Designing a minibinder against a WXG100 family protein

A binder for this site has to cover a long, largely hydrophobic helical surface while accommodating the charged and polar side chains that lie along it. The target is a WXG100 family type VII secretion target from Cryobacterium, and the binder is a helical minibinder of 81 residues. All structures and binding effects here are model predictions, not experimental findings.

Target sequence: MHPATESTVGTSWLNQLAALRDQRALLGELKDDVQQAWRQLAPGAMEGSWRSSTQRAYSDRVEYLRGELQGVVAQLEDAESAVNRSIERVQAGA

Starting binder: DIEEIKEALMELVKSMKSSPPSDGDDLNEFLKQFRKLLAQLPQAFPQADEDDEEEKEEILDLLEILLRSIRALARKIKENA

A model of the two together, with the target as the first chain:
Amino acid sequence: MHPATESTVGTSWLNQLAALRDQRALLGELKDDVQQAWRQLAPGAMEGSWRSSTQRAYSDRVEYLRGELQGVVAQLEDAESAVNRSIERVQAGA
Amino acid sequence: DIEEIKEALMELVKSMKSSPPSDGDDLNEFLKQFRKLLAQLPQAFPQADEDDEEEKEEILDLLEILLRSIRALARKIKENA
Repeated sequence: MHPATESTVGTSWLNQLAALRDQRALLGELKDDVQQAWRQLAPGAMEGSWRSSTQRAYSDRVEYLRGELQGVVAQLEDAESAVNRSIERVQAGA
Repeated sequence: DIEEIKEALMELVKSMKSSPPSDGDDLNEFLKQFRKLLAQLPQAFPQADEDDEEEKEEILDLLEILLRSIRALARKIKENA
């Protein structure tokens, strides 16, 4: 028997769960997209199109950025895991 | 093309600074725009001998700022989950 109280609790509870699930999905999709970007920024893809010293400086910046993309992947994995544990906790409490 | 990408990146950085994403809808919007820009990079970056070095440097600088923002956002999500 859960008239108005269930509706109020159900709304807050369901909104939290839906938001967590949306965040988990987005984090996974972003992780995939960042990994794709990492492949697309491969340093060898542009090697034949530049002058010598300018090409080296640009390649160093791209390699640095690729390292940053890998760091972003690790952070997204950590966030995804935390969100997943929160989803399981909310589901268990429901 | 490269100018459009730079303007879009600048808009995203400006939005992030003035109103950082804090919930799922804000995060979704930020991620969609960032994904779109990442997919356009190989086209916008002249792969052959373009003389747009200044524009390329600005784009890489903006990307670095945005990647730091994504890291901070991911950490916030982890802490709040």

Binder helices 2 and 3 face the target. Each mutant is built on and compared with the incumbent, the best design so far. Residues belong to the binder unless introduced as the target's.

1. I70→H ranks far lower than the starting design. The isoleucine, in helix 3, rests against target L30, whereas the mutant cannot be placed reliably on the target. With no new contacts to interpret, one can only infer that a polar ring suits this hydrophobic spot poorly.

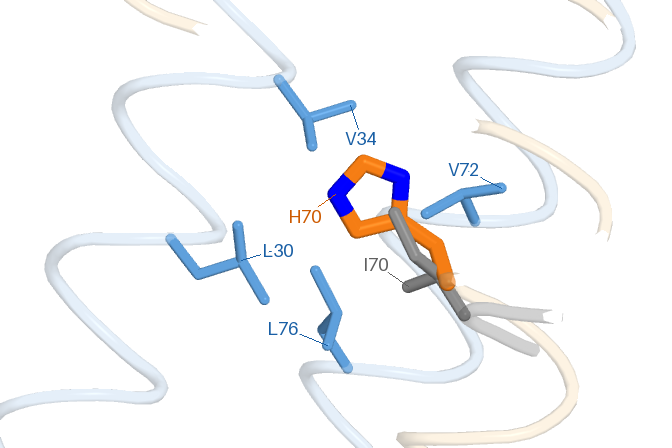
I70→H near target L30, V34, V72 and L76, with the old side chain gray, the new one orange and target residues blue. Throughout, dashed lines are the polar contacts of just the one model drawn; a bond that most other predictions lack is treated as absent in the text.

2. E57→M outperforms the starting design in silico by a wide margin and becomes the incumbent. This helix 3 position gives up a salt bridge with target R61 and instead packs against target A57 and Y58. A flexible nonpolar chain covering that patch is probably worth more than the ion pair, especially as binder D61 and D64's starting counterpart, E64, also pair with the arginine.

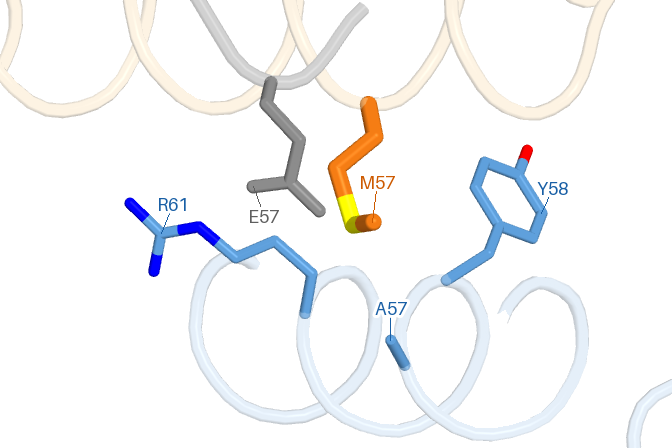
E57→M beside target A57, Y58 and R61.

3. N28→M + L31→I + E54→K + L67→F has lower predicted affinity than the incumbent. In helix 2, M28 adds target D22 and Q23 to its contact with target L26, and I31 keeps the leucine's partners. In helix 3, position 54 stays off the target, while F67 holds target V72 but loses L69. Binder F34 also leaves target L30. The aromatic ring at 67 may fit poorly, but no mutation is isolated.

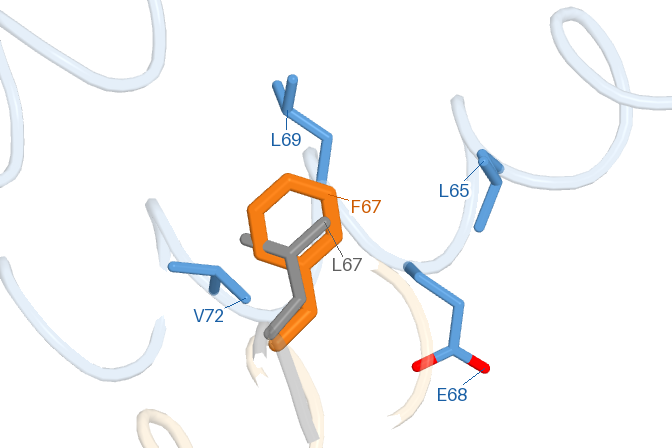
L67→F among target L65, E68, L69 and V72.

4. R35→H + R68→Y + A74→L + R75→H underperforms in silico. In helix 2, position 35 trades salt bridges with target E29 and D33 for a hydrogen bond to the latter. In helix 3, Y68 loses the arginine's hydrogen bond to target Y64, H75 loses a glancing contact with target Q75, and L74 reaches target L76 as well as Q75. Binder L67 comes off target V72. The cost cannot be assigned to any one change.

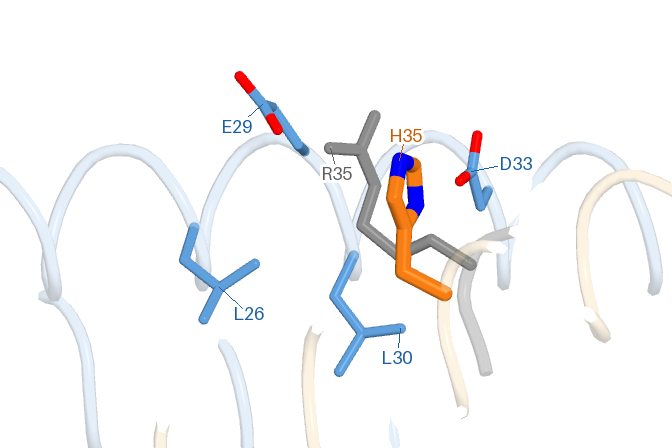
R35→H with target L26, E29, L30 and D33.

5. I70→F ranks lower. In the incumbent, the isoleucine only brushes target L30, V72 and L76, while the phenylalanine presses against target L30, V34 and V72. However, L31 and F34 lose target L26 and L30 respectively, and R68 loses its hydrogen bond. The ring seems to gain its own contacts by displacing others.

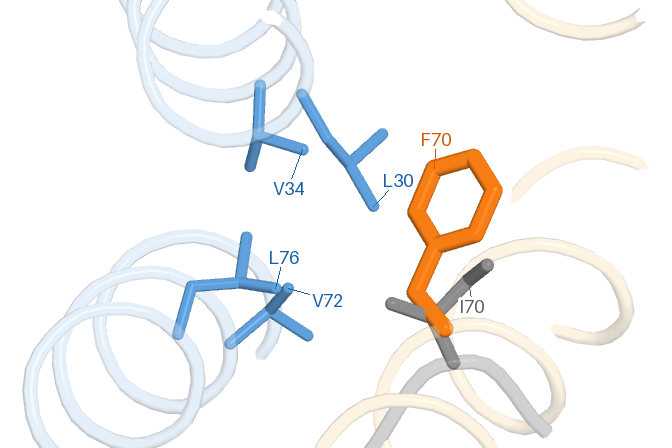
I70→F among target L30, V34, V72 and L76.

6. With K56→L + R68→H + R75→H + I77→D, all in helix 3, predicted affinity is far lower. Position 56 shifts from target Y58 to W50, H68 loses the hydrogen bond to target Y64, and position 75 remains marginal. I77 had packed against target Q23, L27 and A79, but the aspartate hardly reaches the target. A carboxylate in this mostly nonpolar patch is a plausible cause, though it is not tested alone.

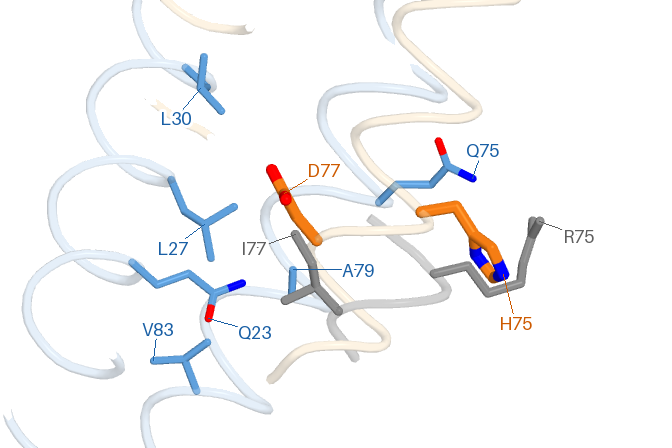
I77→D and R75→H with target Q23, L27, Q75 and A79.

7. R71→K ranks level with the incumbent and is not kept. Lysine reproduces this helix 3 arginine's salt bridge with target E68 and its packing on target G71, V72 and Q75. Either long, positively charged chain appears to serve.

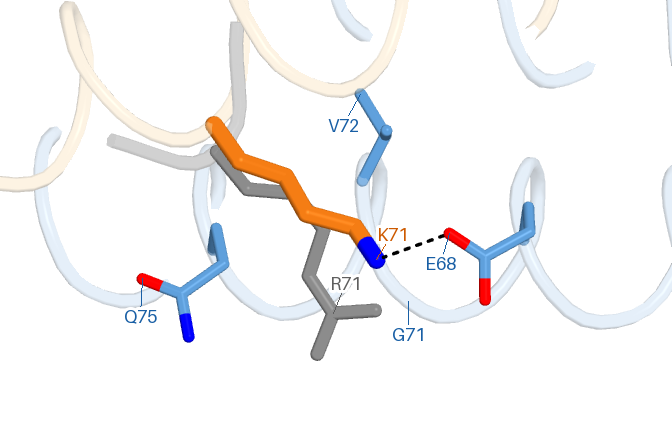
R71→K beside target E68, G71, V72 and Q75.

8. F45→Y underperforms the incumbent in silico. Either ring at this helix 2 position lies against target L41 and Y58, and the mutant even gains packing elsewhere, so the contacts do not explain the result. Partly burying the hydroxyl may carry a cost.

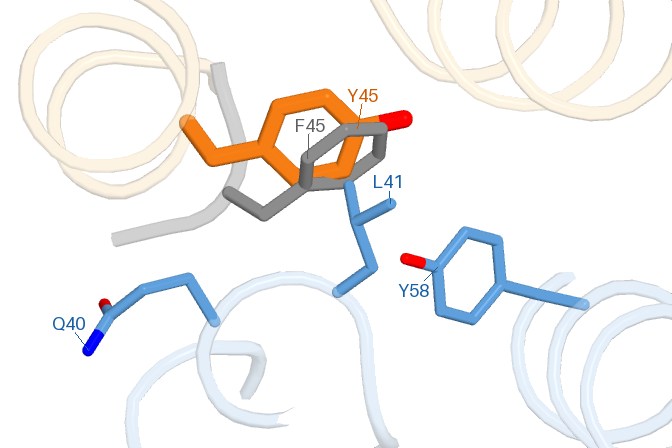
F45→Y with target Q40, L41 and Y58.

9. A74→Y ranks far lower. Alanine contacts target Q75, and tyrosine extends to target L76 as well, but K78 loses target A82 and F34 loses target L30. A large, rigid ring here may wedge the helices apart.

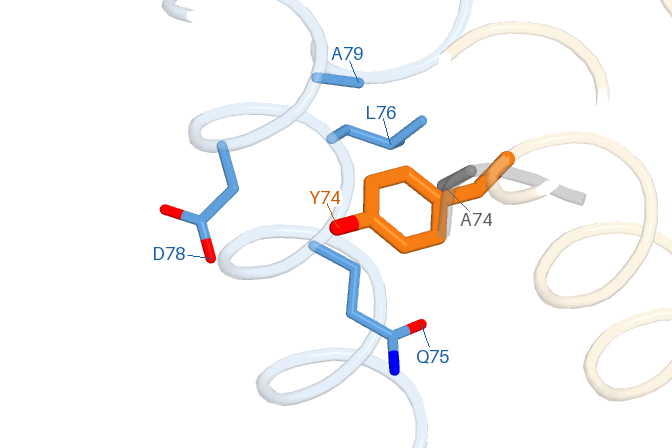
A74→Y near target Q75, L76, D78 and A79.

10. E54→Y leaves predicted affinity essentially unchanged, and the incumbent stands. The glutamate has no stable target contact, and the tyrosine only grazes target T54, while R68 loses its hydrogen bond. Position 54 seems too peripheral to matter much.

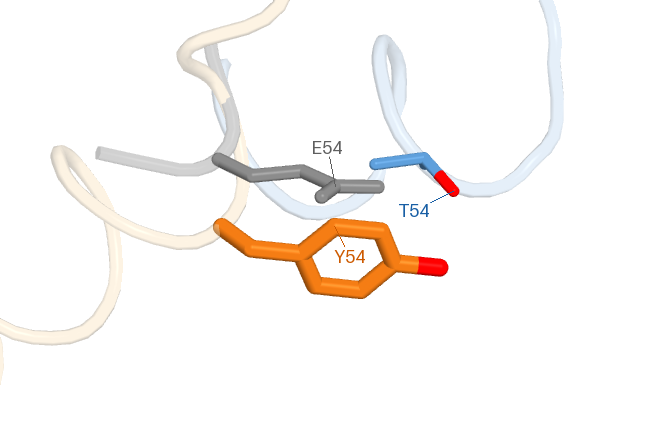
E54→Y next to target T54.

11. D61→E performs on a par with the incumbent in silico and is dropped. Either acid in this helix 3 position forms a salt bridge with target R61, although L60 loses target L65 in the mutant. The flexible arginine can presumably accommodate the extra methylene.

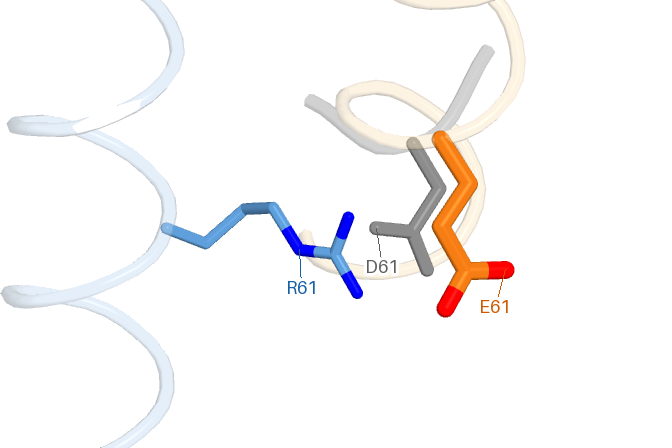
D61→E opposite target R61.

12. R75→I makes no real difference to the ranking and is not adopted. Isoleucine firms up a faint contact with target Q75, and A74 gains target L76, but M57 loses target A57 and R71 loses target V72. These shifts may cancel out.

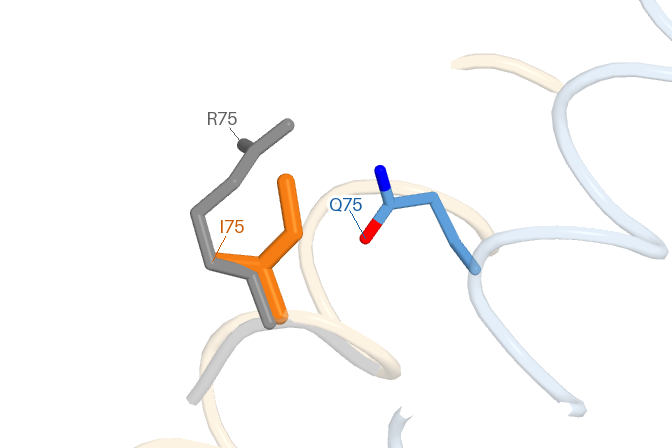
R75→I beside target Q75.

13. For E50→D, predicted affinity is about the same, so E50 stays. This loop residue only skims target Q55, and the shorter aspartate makes no lasting contact. Little seems to depend on that interaction.

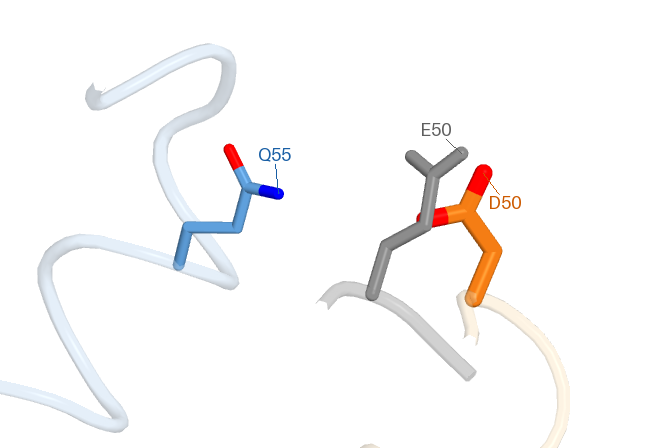
E50→D near target Q55, with the old binder overlaid on the new pose.

14. G24→V ranks higher and joins M57 in the incumbent. The glycine, in helix 2, has no stable target contact, and the valine just reaches target Q23, while R68 loses its hydrogen bond to target Y64. So light a touch hardly explains the gain. Replacing a flexible glycine may also steady this end of the helix.

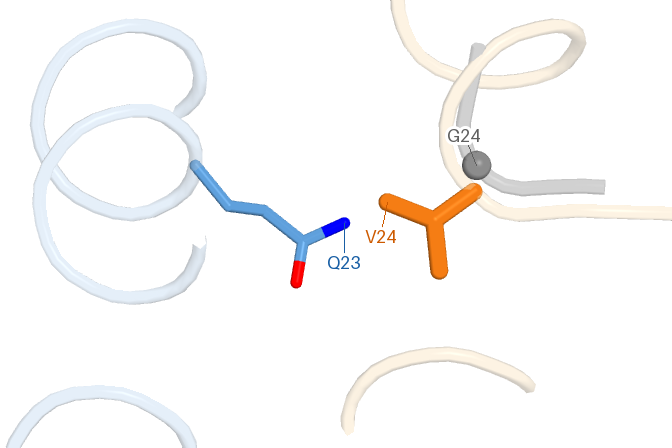
G24→V next to target Q23.

15. K32→R + P42→M + E64→D + A74→L has higher predicted affinity, and all four mutations are carried forward. In helix 2, R32 stays on target L26, while M42 keeps the proline's contact with target Q40, adds a backbone hydrogen bond to it and reaches target A37. In helix 3, D64 retains the salt bridge with target R61 and packing on target L65 but lets go of target Y64, and L74 adds target L76. Elsewhere V24 settles against target A19, L20 and Q23, though L31 and F34 lose target L30 and I77 loses target A79. The new nonpolar packing may be responsible, but no single mutation can be credited, and A74→L also appears in the lower-ranked mutant 4.

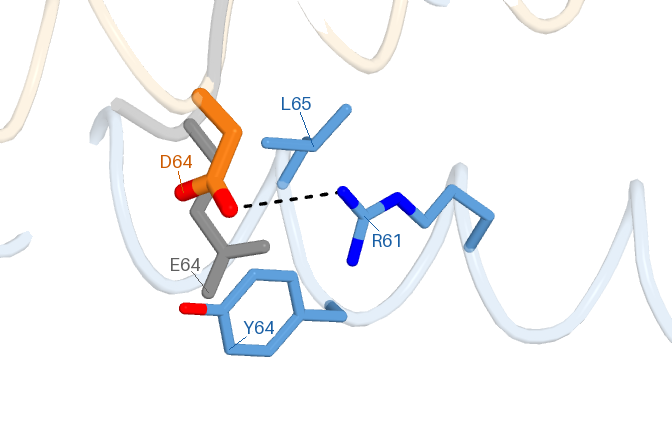
E64→D with target R61, Y64 and L65.

16. L27→Q + E53→L + E55→K + L63→I matches the new incumbent in silico and is set aside. Q27 turns a faint contact with target Q23 into a hydrogen bond, L53 spreads from target T54 to Q55 and Y58, and I63 sits more firmly on target L65. Position 55 stays clear of the target. These gains may be offset by M42 losing its backbone hydrogen bond and I77 leaving target L27.

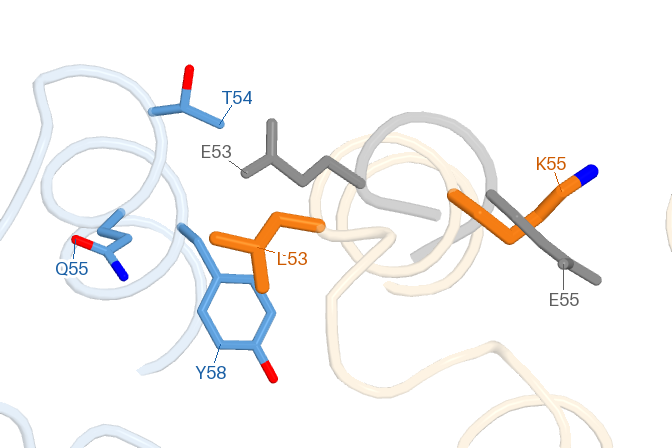
E53→L and E55→K near target T54, Q55 and Y58.

17. R35→H alone ranks about the same, and R35 is retained. Histidine replaces the salt bridges to target E29 and D33 with a hydrogen bond to the latter, while still lying against target E29 and L30. The ion pairs therefore seem dispensable. This argues against blaming R35→H alone for mutant 4, although the background differs.

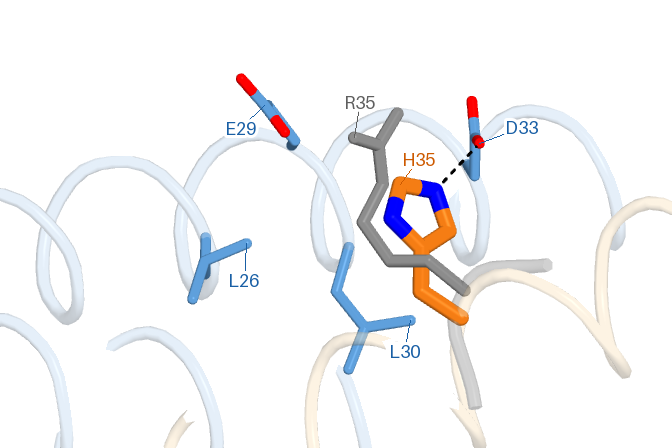
R35→H beside target L26, E29, L30 and D33.

18. With L63→V, predicted affinity holds steady and the incumbent remains. The helix 3 leucine lightly touches target L41 and L65, whereas valine packs against the latter and M42 picks up the former. The position appears tolerant of different aliphatic side chains.

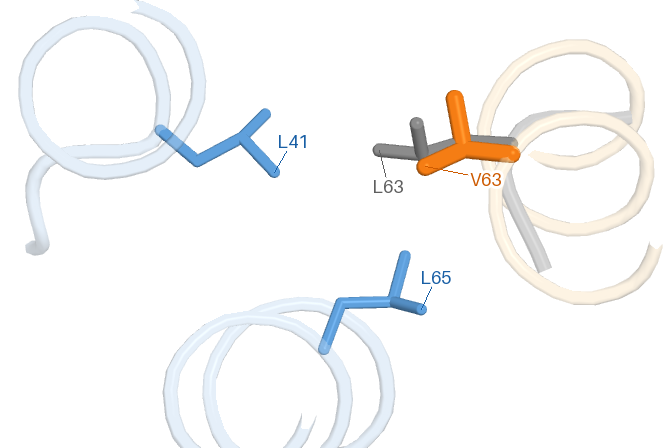
L63→V with target L41 and L65.

19. K56→R ranks alongside the incumbent and is not taken up. Arginine keeps the lysine's charge and its packing on target Y58, and adds target W50. That extra contact at the edge of the site apparently contributes little.

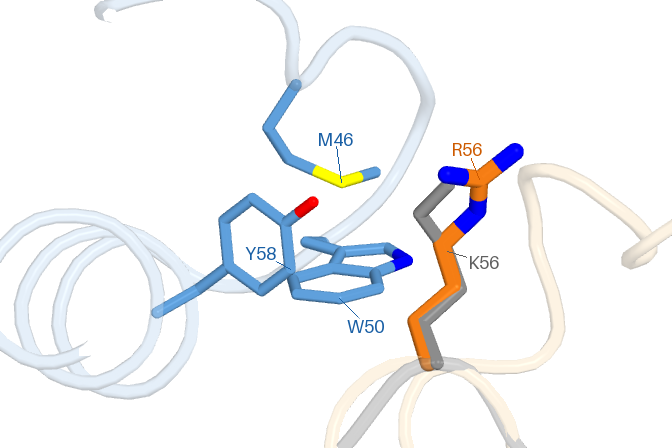
K56→R near target M46, W50 and Y58.

The best design overall is mutant 15, which carries G24→V + K32→R + P42→M + E57→M + E64→D + A74→L. It ranks far higher than the starting design, and its interface is predicted with confidence.

Final binder: DIEEIKEALMELVKSMKSSPPSDVDDLNEFLRQFRKLLAQLMQAFPQADEDDEEEKMEILDLLDILLRSIRALLRKIKENA

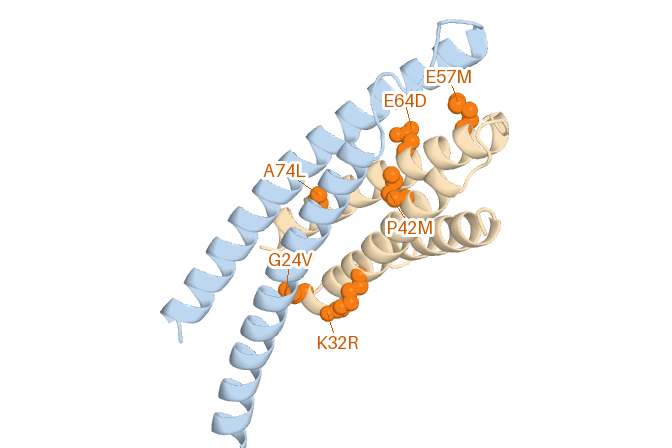
The final complex, with the target pale blue, the binder pale orange and side chains that differ from the start as orange spheres.

The predictions favor a long nonpolar face built mostly from aliphatic side chains. The clearest preference is methionine at 57, against target Y58 and R61, followed by valine rather than glycine at 24, near target A19, L20 and Q23. M42 and L74 add packing, though they are supported only as part of a group. The rest of this face comes from L31, L38 and F45 in helix 2 and L60, L67, I70 and I77 in helix 3.

Along the edges, the favored design puts acids at 61 and 64 opposite target R61, and a long basic residue at 71 opposite target E68. Arginine or histidine serves at 35, facing target E29 and D33. The single substitutions tried at 50, 54, 56, 63 and 75 make little predicted difference.

The predictions disfavor histidine or phenylalanine at 70 and tyrosine at 45 or 74. With less certainty, they also disfavor phenylalanine at 67 and aspartate at 77. A larger side chain that touches more of this target is best judged by what its neighbors lose as well as by what it gains.